A protein surface that mixes greasy side chains with charged and polar ones sets a binder two problems: covering the nonpolar groups, and giving polar groups a partner in exchange for the water they lose. This site on an EthD domain-containing protein from leotiomyceta poses both to an antibody Fv.

Target sequence: MDSNEQPSRLLAYTIYVYRKPDMDEQSHHHHLEYVNSPIITVLLKKYGAVSYSVTHNDSTSKAAFKRLFPDAPETMMLDYDSVISMIVPNIECIEKMREDPDFMNKFIPDHFNFADMSRSKCSVGWVENYNFLKGT

Starting design: VH: EVQLVQSGAEVKKPGASVKVSCKASGYGFPDHQFHWVRQAPGQGLEWIGGIIPGYGNTFYRRKFQGRVTMTADTSTSTVYMELSSLRSEDTAVYYCARNLKGRFALAYWGQGTLVTVSS VL: DVQVTQSPSSLSASVGDRVTITCRSSESAKFLFFGDLLSWYLHKPGKAPQLLIYEASKRASGVPDRFSGSGSGTDFTLTISSLQPEDFATYYCQQVYGLHTTFGQGTKVEIK

Here is the predicted structure of the unmutated complex.
């Protein structure tokens, strides 16, 4: 029995997004869903990404959290408008993708249509994934 | 190797138009960003705008909106900048530049085209 | 519009001197997947501009290692560790914002 084998590890590249000044949350969500995400998902598929998801931290979800946890301090709530997660097999996936013409000419410039790029942040981390959906 | 070769010097009167060409050799003409930058005498570099030939989209500095038109001809790998309603302050050396593959930095530059606007 | 300011506007130096030029932007240069979208160029009269540094600290192909860039966000520095005769030129920083870009006003490095 080979006890030194380790499972393959996936990387999550996460983008924490503030919406563009003067943009309401419905417009921000719509732009991501119908404009930005269609661009990046084509690129992610082309370069072998594992998954893509967007979490929208809108007023409805914030109100639901406040109702569930009425005593939680305001400082416990992160104030990002969107959280984008891309799970990739390795860093080379991202590096190859950023050299694609569509990345430079479509994806990157579009961020200035919905995001405050001066406040947005990103992280890279190793993924541990627990999937509870049953295929039986 | 990417090389950018521009058209020759122009002398124009105020109110006229000028059209400068920039012929690219090497790879990736339709998929890269071509920018135009000028330098007037005694002044620094000033960005005018650009074009992505394969996408056909143009992006202009607001100062030049309405006076500049950028076009591309993929069959000859040539981009053009036309500046209308010329004034004496438009006297400058005009450069075309192309981005480094996969980056925003302007790695490749034409030799420059002197445009002189005088009565 | 992004505003980009260089300092100093000019300086006098001798061959062998260490030279620093600063660049300050009204907007953060940070961008997804690239770090800081800030570049440095060398420009001599009668010649095309030459890319020296991109993404704040990466040297372009063929650029000598005496040229280095540093900084992040809104504050950036170009350093020439030992000035050579061919380094007397005007230097520009450039910040990208989407498909638009802005050059600093330039820094002229003159022989003392």
């Amino acid at each position: 029995m080979d006890s030194n084998e380790q499972p393959s590890r996936l990387l999550a590249y996460t983008i924490y997004v503030y919406r563009k000044p003067d943009m309401d949350e419905q417009s921000h969500h719509h732009h991501l869903e119908y404009v930005n995400s269609p661009i990046i998902t084509v690129l992610l598929k082309k370069y072998g990404a594992v998954s893509y998801s967007v979490t929208h931290n809108d007023s409805t979800s914030k109100a639901a959290f406040k109702r569930l946890f009425p005593d939680a301090p305001e400082t416990m709530m992160l104030d990002y408008d969107s959280v984008i997660s891309m799970i990739v097999p390795n860093i080379e996936c991202i590096e190859k993708m950023r050299e694609d013409p569509d990345f430079m000419n479509k994806f990157i410039p579009d961020h200035f249509n919905f995001a405050d790029m001066s406040r947005s942040k990103c992280s890279v981390g190793w993924v541990e994934n627990y999937n509870f959906l049953k295929g039986t | 190797e990417v090389q950018l070769v521009q058209s020759g010097a122009e002398v124009k009167k105020p109110g006229a138009s000028v059209k400068v060409s920039c012929k690219a050799s090497g790879y990736g003409f339709p998929d890269h960003q071509f920018h135009w930058v000028r330098q007037a005498p005694g002044q620094g570099l000033e960005w005018i705008g650009g074009i992505i030939p394969g996408y056909g989209n143009t992006f202009y500095r607001r100062k030049f909106q309405g006076r500049v038109t950028m076009t591309a001809d993929t069959s000859t790998s040539t981009v053009y900048m036309e500046l209308s309603s010329l004034r004496s302050e438009d006297t400058a050396v005009y450069y075309c530049a192309r981005n480094l593959k996969g980056r925003f930095a302007l790695a490749y530059w034409g030799q420059g085209t002197l445009v002189t606007v005088s009565s | 519009d992004v505003q980009v300011t260089q300092s100093p506007s000019s300086l006098s130096a001798s061959v062998g001197d260490r030279v620093t030029i600063t660049c300050r932007s009204s907007e953060s240069a940070k961008f997804l997947f690239f770090g800081d979208l800030l570049s440095w160029y060398l420009h001599k009269p009668g010649k095309a501009p030459q890319l020296l540094i991109y993404e704040a600290s990466k040297r372009a192909s063929g650029v000598p290692d005496r040229f280095s860039g540093s900084g992040s966000g809104t504050d950036f520095t170009l350093t020439i560790s030992s000035l050579q005769p061919e380094d007397f030129a005007t230097y520009y920083c450039q910040q990208v914002y989407g498909l638009h870009t802005t050059f600093g006003q330039g820094t002229k490095v003159e022989i003392k």

Nothing here is measured in a lab: structures and outcomes alike are computed. Numbering runs sequentially along each chain rather than by an antibody scheme. Each trial alters the working design, the best variant so far, and is compared with it.

Q: With heavy-chain I52H, would the complex be more or less stable?

A: Less stable, by prediction. In CDR-H2, histidine keeps isoleucine's packing against target N105 and adds a hydrogen bond to it. However, heavy-chain D31 loses its backbone hydrogen bond to that same asparagine, so the new bond may be a poor trade. Isoleucine stays.

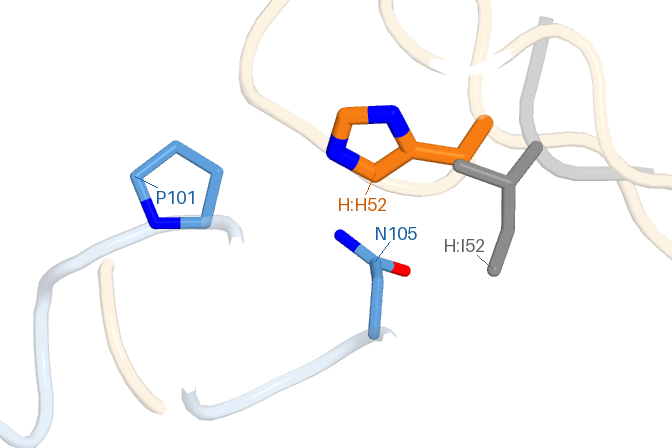
Heavy-chain I52H beside target P101 and N105, with the old side chain gray, the new one orange and target residues blue. Throughout, dashed lines are the polar contacts of just the one model drawn; the description keeps to bonds found in a majority of the models.

Q: What is the verdict on heavy-chain D31L/light-chain L32V: tighter, looser or the same binding?

A: About the same, as modelled. In CDR-H1, leucine meets target P101 as aspartate does, and the backbone bond to target N105 survives. In CDR-L1, valine keeps target I15 and adds C122. Preserved contacts may explain the tie, and neither replacement is kept.

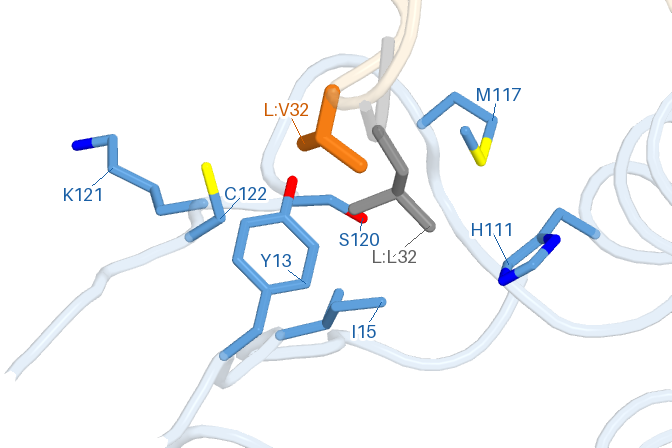
Light-chain L32V among target residues including I15, H111, M117 and C122.

Q: Does light-chain Y97T/L99H make a better or a worse binder?

A: Neither; predicted binding stays comparable. In CDR-L3, threonine gives up most of tyrosine's contact with target F112, while histidine takes leucine's place against target P109. These positions appear tolerant, at least as a pair. The working design is unchanged.

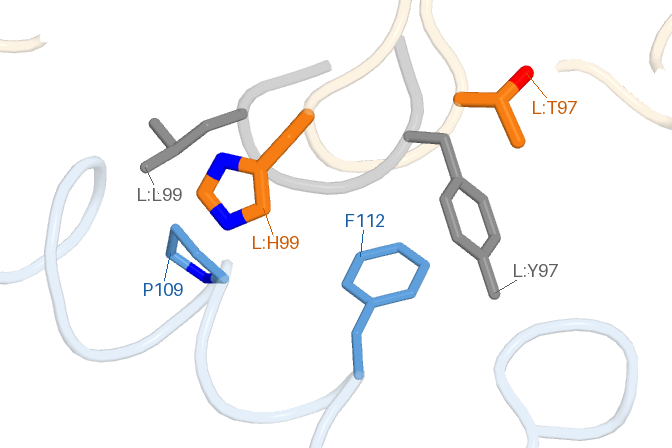
Light-chain Y97T/L99H with target P109 and F112.

Q: Suppose light-chain F34Y goes in. What happens to binding?

A: Predicted binding increases, and this becomes the working design. The CDR-L1 ring still lies against target R98, F103 and I108, though no longer M104, and the residue gains a hydrogen bond to the backbone of target R98. Tyrosine offers a hydroxyl along with its ring, which plausibly suits a spot where backbone borders nonpolar side chains.

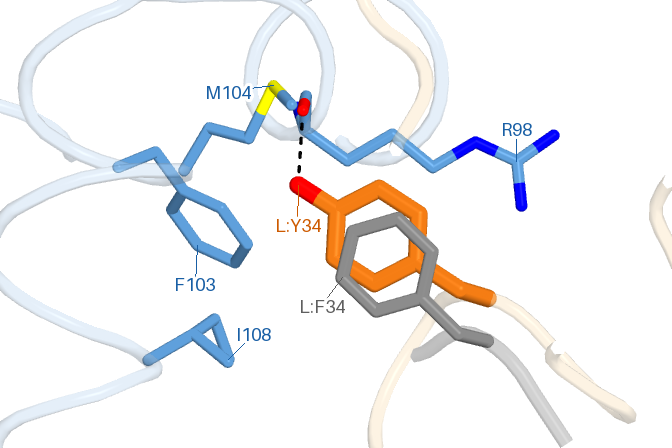
Light-chain F34Y with target R98, F103, M104 and I108.

Q: After light-chain F33M/Y34P, how well does the antibody bind?

A: Less well than before, the prediction says, so both are dropped. Light-chain F33 nestles among target Y13, I15, M86, I94, F103, F107 and I108; methionine loses I15, M86 and F107. Proline trades tyrosine's hydrogen bond and packing for contact with target Y13, and constrains the backbone. Either replacement could be responsible.

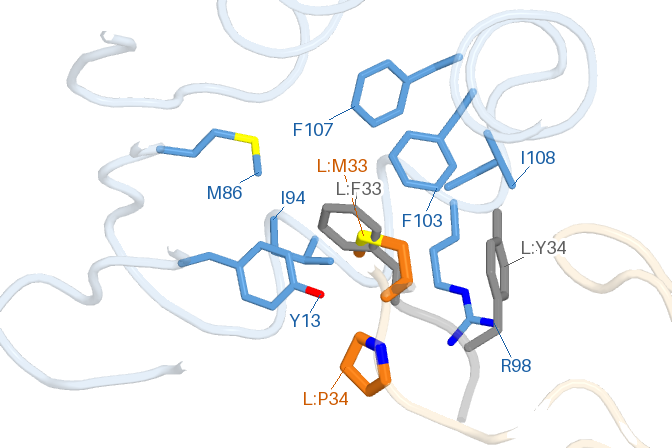
Light-chain F33M/Y34P among target residues including Y13, M86, R98 and F107.

Q: Would light-chain F33E help or hurt the interaction?

A: It is predicted to hurt. Glutamate forms a salt bridge with target R98 but abandons the whole hydrophobic pocket, along with backbone hydrogen bonds to target Y13 and R98. Burying a charge is costly, and the ion pair apparently cannot repay the lost packing. Phenylalanine stays.

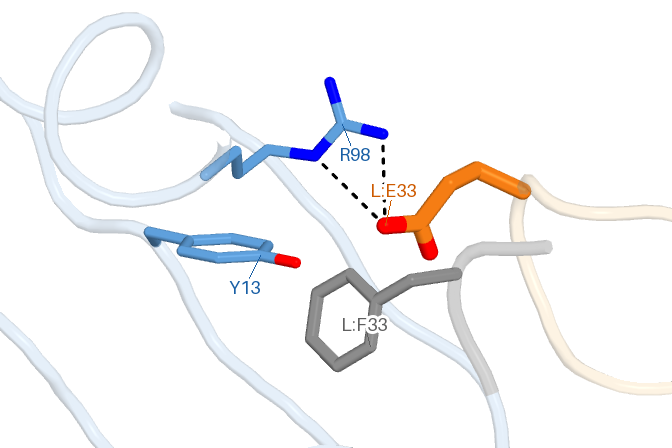
Light-chain F33E near target Y13 and R98, with the old binder laid onto the new pose.

Q: If light-chain Y34G goes in, is the complex more or less stable?

A: About equally stable, as computed. Glycine loses tyrosine's contacts and only grazes target Y13 and C122. Meanwhile heavy-chain F104 picks up target I108 and P109, and light-chain S28 meets target S118. These gains may compensate, so tyrosine's hydrogen bond looks dispensable. The working design keeps tyrosine.

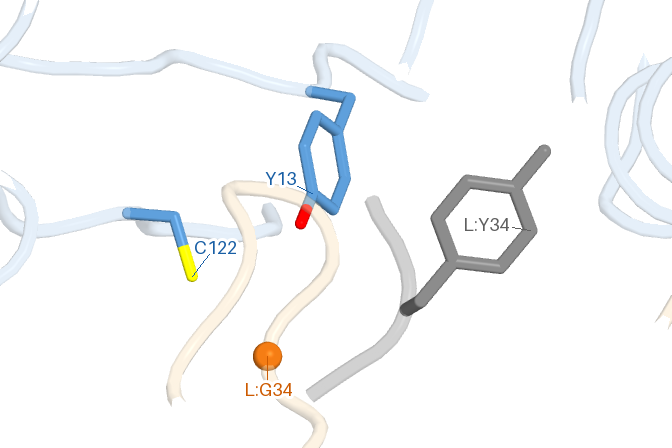
Light-chain Y34G near target Y13 and C122, with the old binder overlaid on the new pose.

Q: Tighter, looser or the same with light-chain F33L?

A: Looser, by prediction, and it is set aside. Leucine holds on to target Y13, I94 and F103 and the backbone bond to R98, but misses I15, M86, F107 and I108. Being hydrophobic seems insufficient: the pocket probably needs the reach and breadth of the ring.

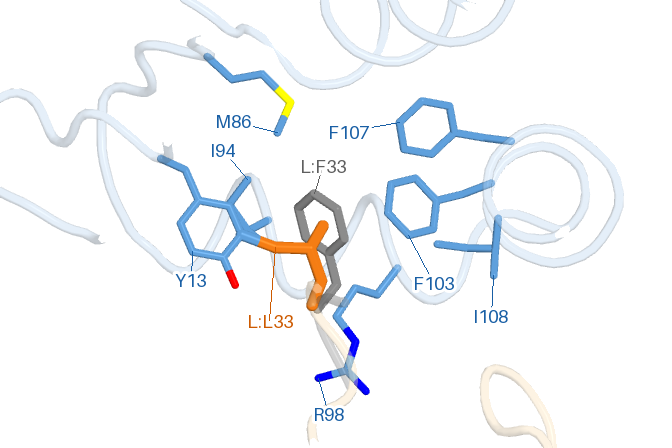
Light-chain F33L among target residues including Y13, M86, I94 and F103.

Q: Would you expect a better or a worse binder from light-chain F33I?

A: A worse one, as modelled. Isoleucine touches only target Y13, R98 and F103, and phenylalanine's backbone hydrogen bonds disappear. Neighboring light-chain Y34 also loses its bond to target R98. A short, branched side chain probably fills this pocket poorly, and the working design stands.

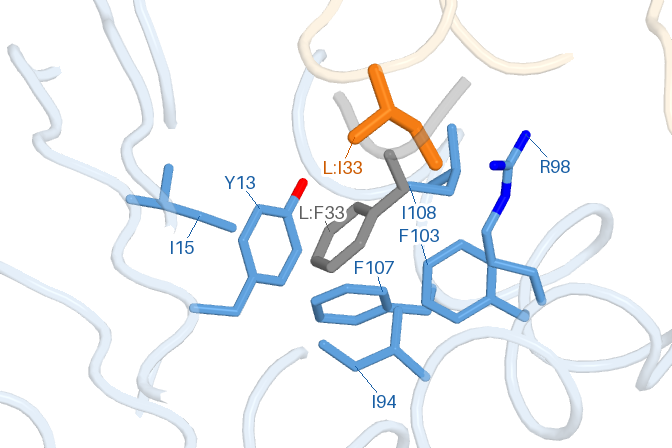
Light-chain F33I among target residues including Y13, I15, R98 and F103.

Q: What happens to binding with heavy-chain Q33I/light-chain F33L?

A: Computed binding decreases, and neither is kept. In CDR-H1, isoleucine exchanges glutamine's hydrogen bond to target N105 for packing against M104. The light-chain leucine again reaches only part of the pocket. Since it is unfavorable alone, it may explain the result; the heavy-chain replacement does not rescue it.

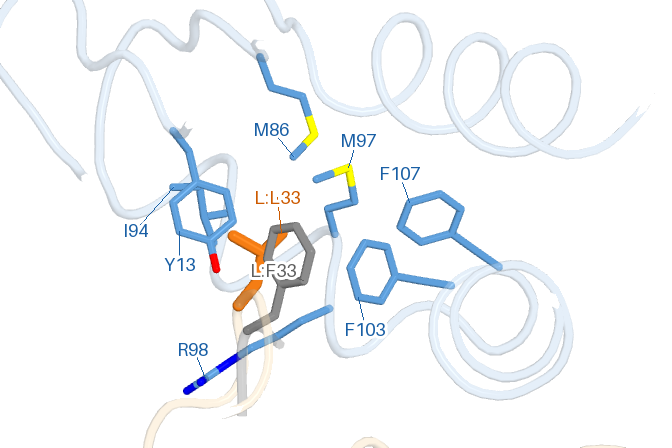
Light-chain F33L with target residues including Y13, I94, M97 and F103.

Q: How well does the antibody bind after light-chain F31A/Y34W?

A: It is expected to bind about as well as before. Alanine sheds phenylalanine's packing against target I108, F112 and M117, merely brushing F112. Tryptophan covers target F103, M104 and I108 but lacks tyrosine's bond to R98. The two effects could each be small or could cancel. Neither replacement carries forward.

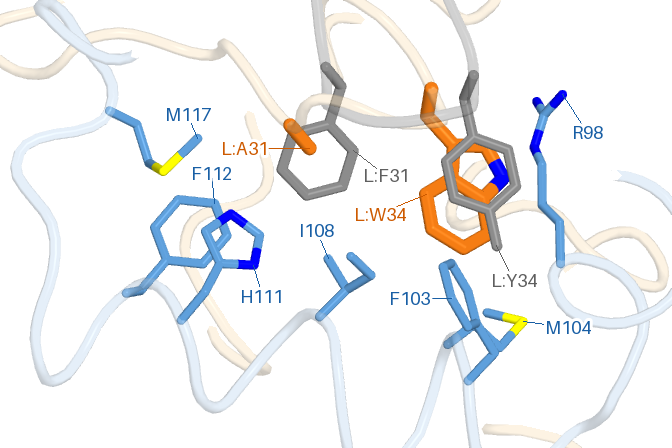
Light-chain F31A/Y34W among target residues including F103, M104, I108 and F112.

Q: Does heavy-chain Y55M/light-chain L32W help or hurt?

A: It hurts, in the prediction, and the pair is dropped. Methionine in CDR-H2 retains contact only with target K106, losing tyrosine's hydrogen bonds to P101 and D102. Tryptophan keeps target I15, H111 and M117 and adds C122, but light-chain F33 and Y34 lose hydrogen bonds to target Y13 and R98, respectively. Lost polar contacts, crowding in CDR-L1, or both may be the cause.

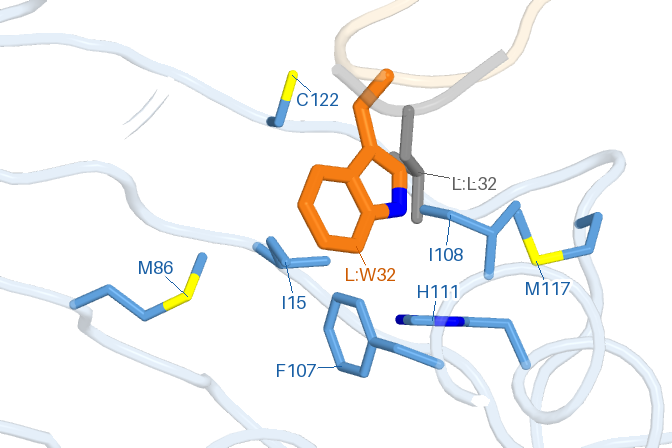
Light-chain L32W among target residues including I15, H111, M117 and C122.

Q: Would heavy-chain N99Y leave the complex more or less stable?

A: About equally stable, by prediction. This CDR-H3 asparagine hardly reaches target M104, whereas tyrosine rests against it. Elsewhere, heavy-chain R103 loses its salt bridge with target E99 and heavy-chain Y55 its bond to the backbone of target P101. Gains and losses may balance, and asparagine stays.

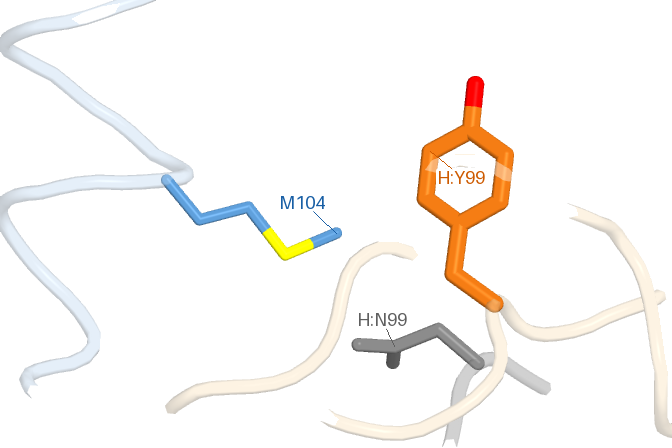
Heavy-chain N99Y beside target M104.

Q: Your verdict on light-chain F31G: tighter, looser or the same?

A: Tighter, as computed, and it joins the working design. Glycine scarcely touches target I108, F112 and M117, where the ring sits before replacement, so the local contacts do not explain the gain. However, light-chain L32 now meets target I108, light-chain S28 meets target S118, and heavy-chain F104 meets target P109. Glycine's backbone freedom may let the loop settle differently. Alanine brings no such gain, though it is tried only alongside another replacement.

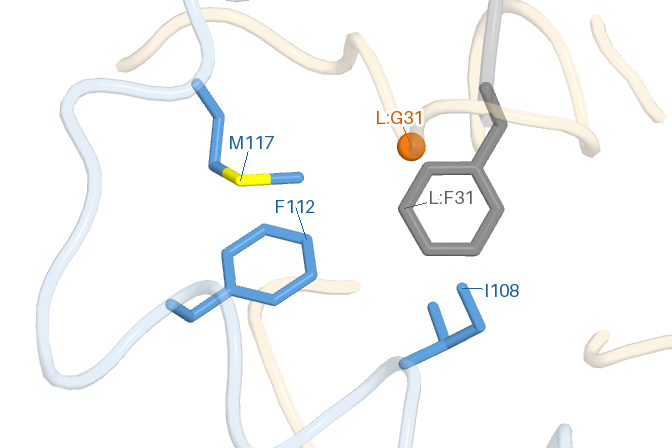
Light-chain F31G with target I108, F112 and M117.

Q: Does heavy-chain F34Y/Y55D turn this into a better or a worse binder?

A: A better binder, by prediction, and both replacements are kept. At heavy-chain position 55, aspartate gives up a hydrogen bond to target D102 and packing against N105 and K106 for a salt bridge with K106. Heavy-chain position 34, in CDR-H1, has no lasting target contact with either ring. The charge pairing is the more visible explanation, but no variant separates the two.

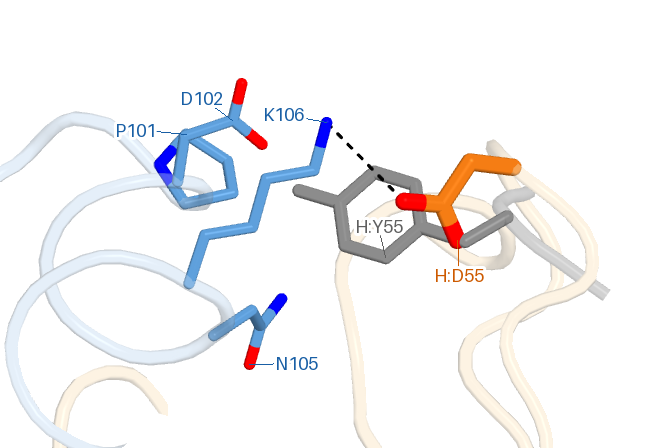
Heavy-chain Y55D with target P101, D102, N105 and K106.

The best design in the series carries light-chain F31G/F34Y and heavy-chain F34Y/Y55D. Its predicted binding is far better than the starting design's, and its interface is modelled with confidence.

Final design: VH: EVQLVQSGAEVKKPGASVKVSCKASGYGFPDHQYHWVRQAPGQGLEWIGGIIPGDGNTFYRRKFQGRVTMTADTSTSTVYMELSSLRSEDTAVYYCARNLKGRFALAYWGQGTLVTVSS VL: DVQVTQSPSSLSASVGDRVTITCRSSESAKGLFYGDLLSWYLHKPGKAPQLLIYEASKRASGVPDRFSGSGSGTDFTLTISSLQPEDFATYYCQQVYGLHTTFGQGTKVEIK

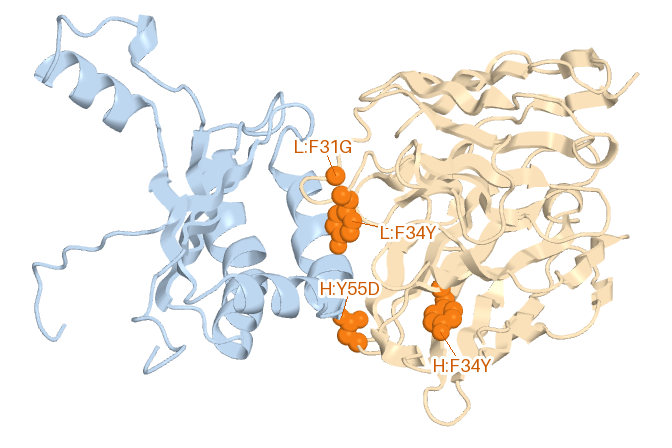
The whole final complex, with the target pale blue, the binder pale orange and side chains that differ from the start as orange spheres.

What does this target want from a binder? Most clearly, the predictions favor phenylalanine at light-chain position 33, which ends up against target Y13, I15, F103, I108 and C122. Around it they favor glycine at light-chain 31 and a modest aliphatic residue at 32. Tyrosine beats phenylalanine at light-chain 34, though glycine is comparable, and the final tyrosine contacts target I108 without its earlier hydrogen bond.

The favored interface also sets heavy-chain F104 against target M104, I108 and P109, and surrounds target N105 with heavy-chain D31, Q33 and I52. An aspartate at heavy-chain 55 faces target K106, a choice supported only together with tyrosine at heavy-chain 34. Light-chain positions 97 and 99 appear more forgiving.

The predictions argue against histidine at heavy-chain 52, against the pairs heavy-chain Y55M/light-chain L32W and light-chain F33M/Y34P, and most consistently against exchanging the ring of light-chain F33 for an acidic or smaller aliphatic side chain.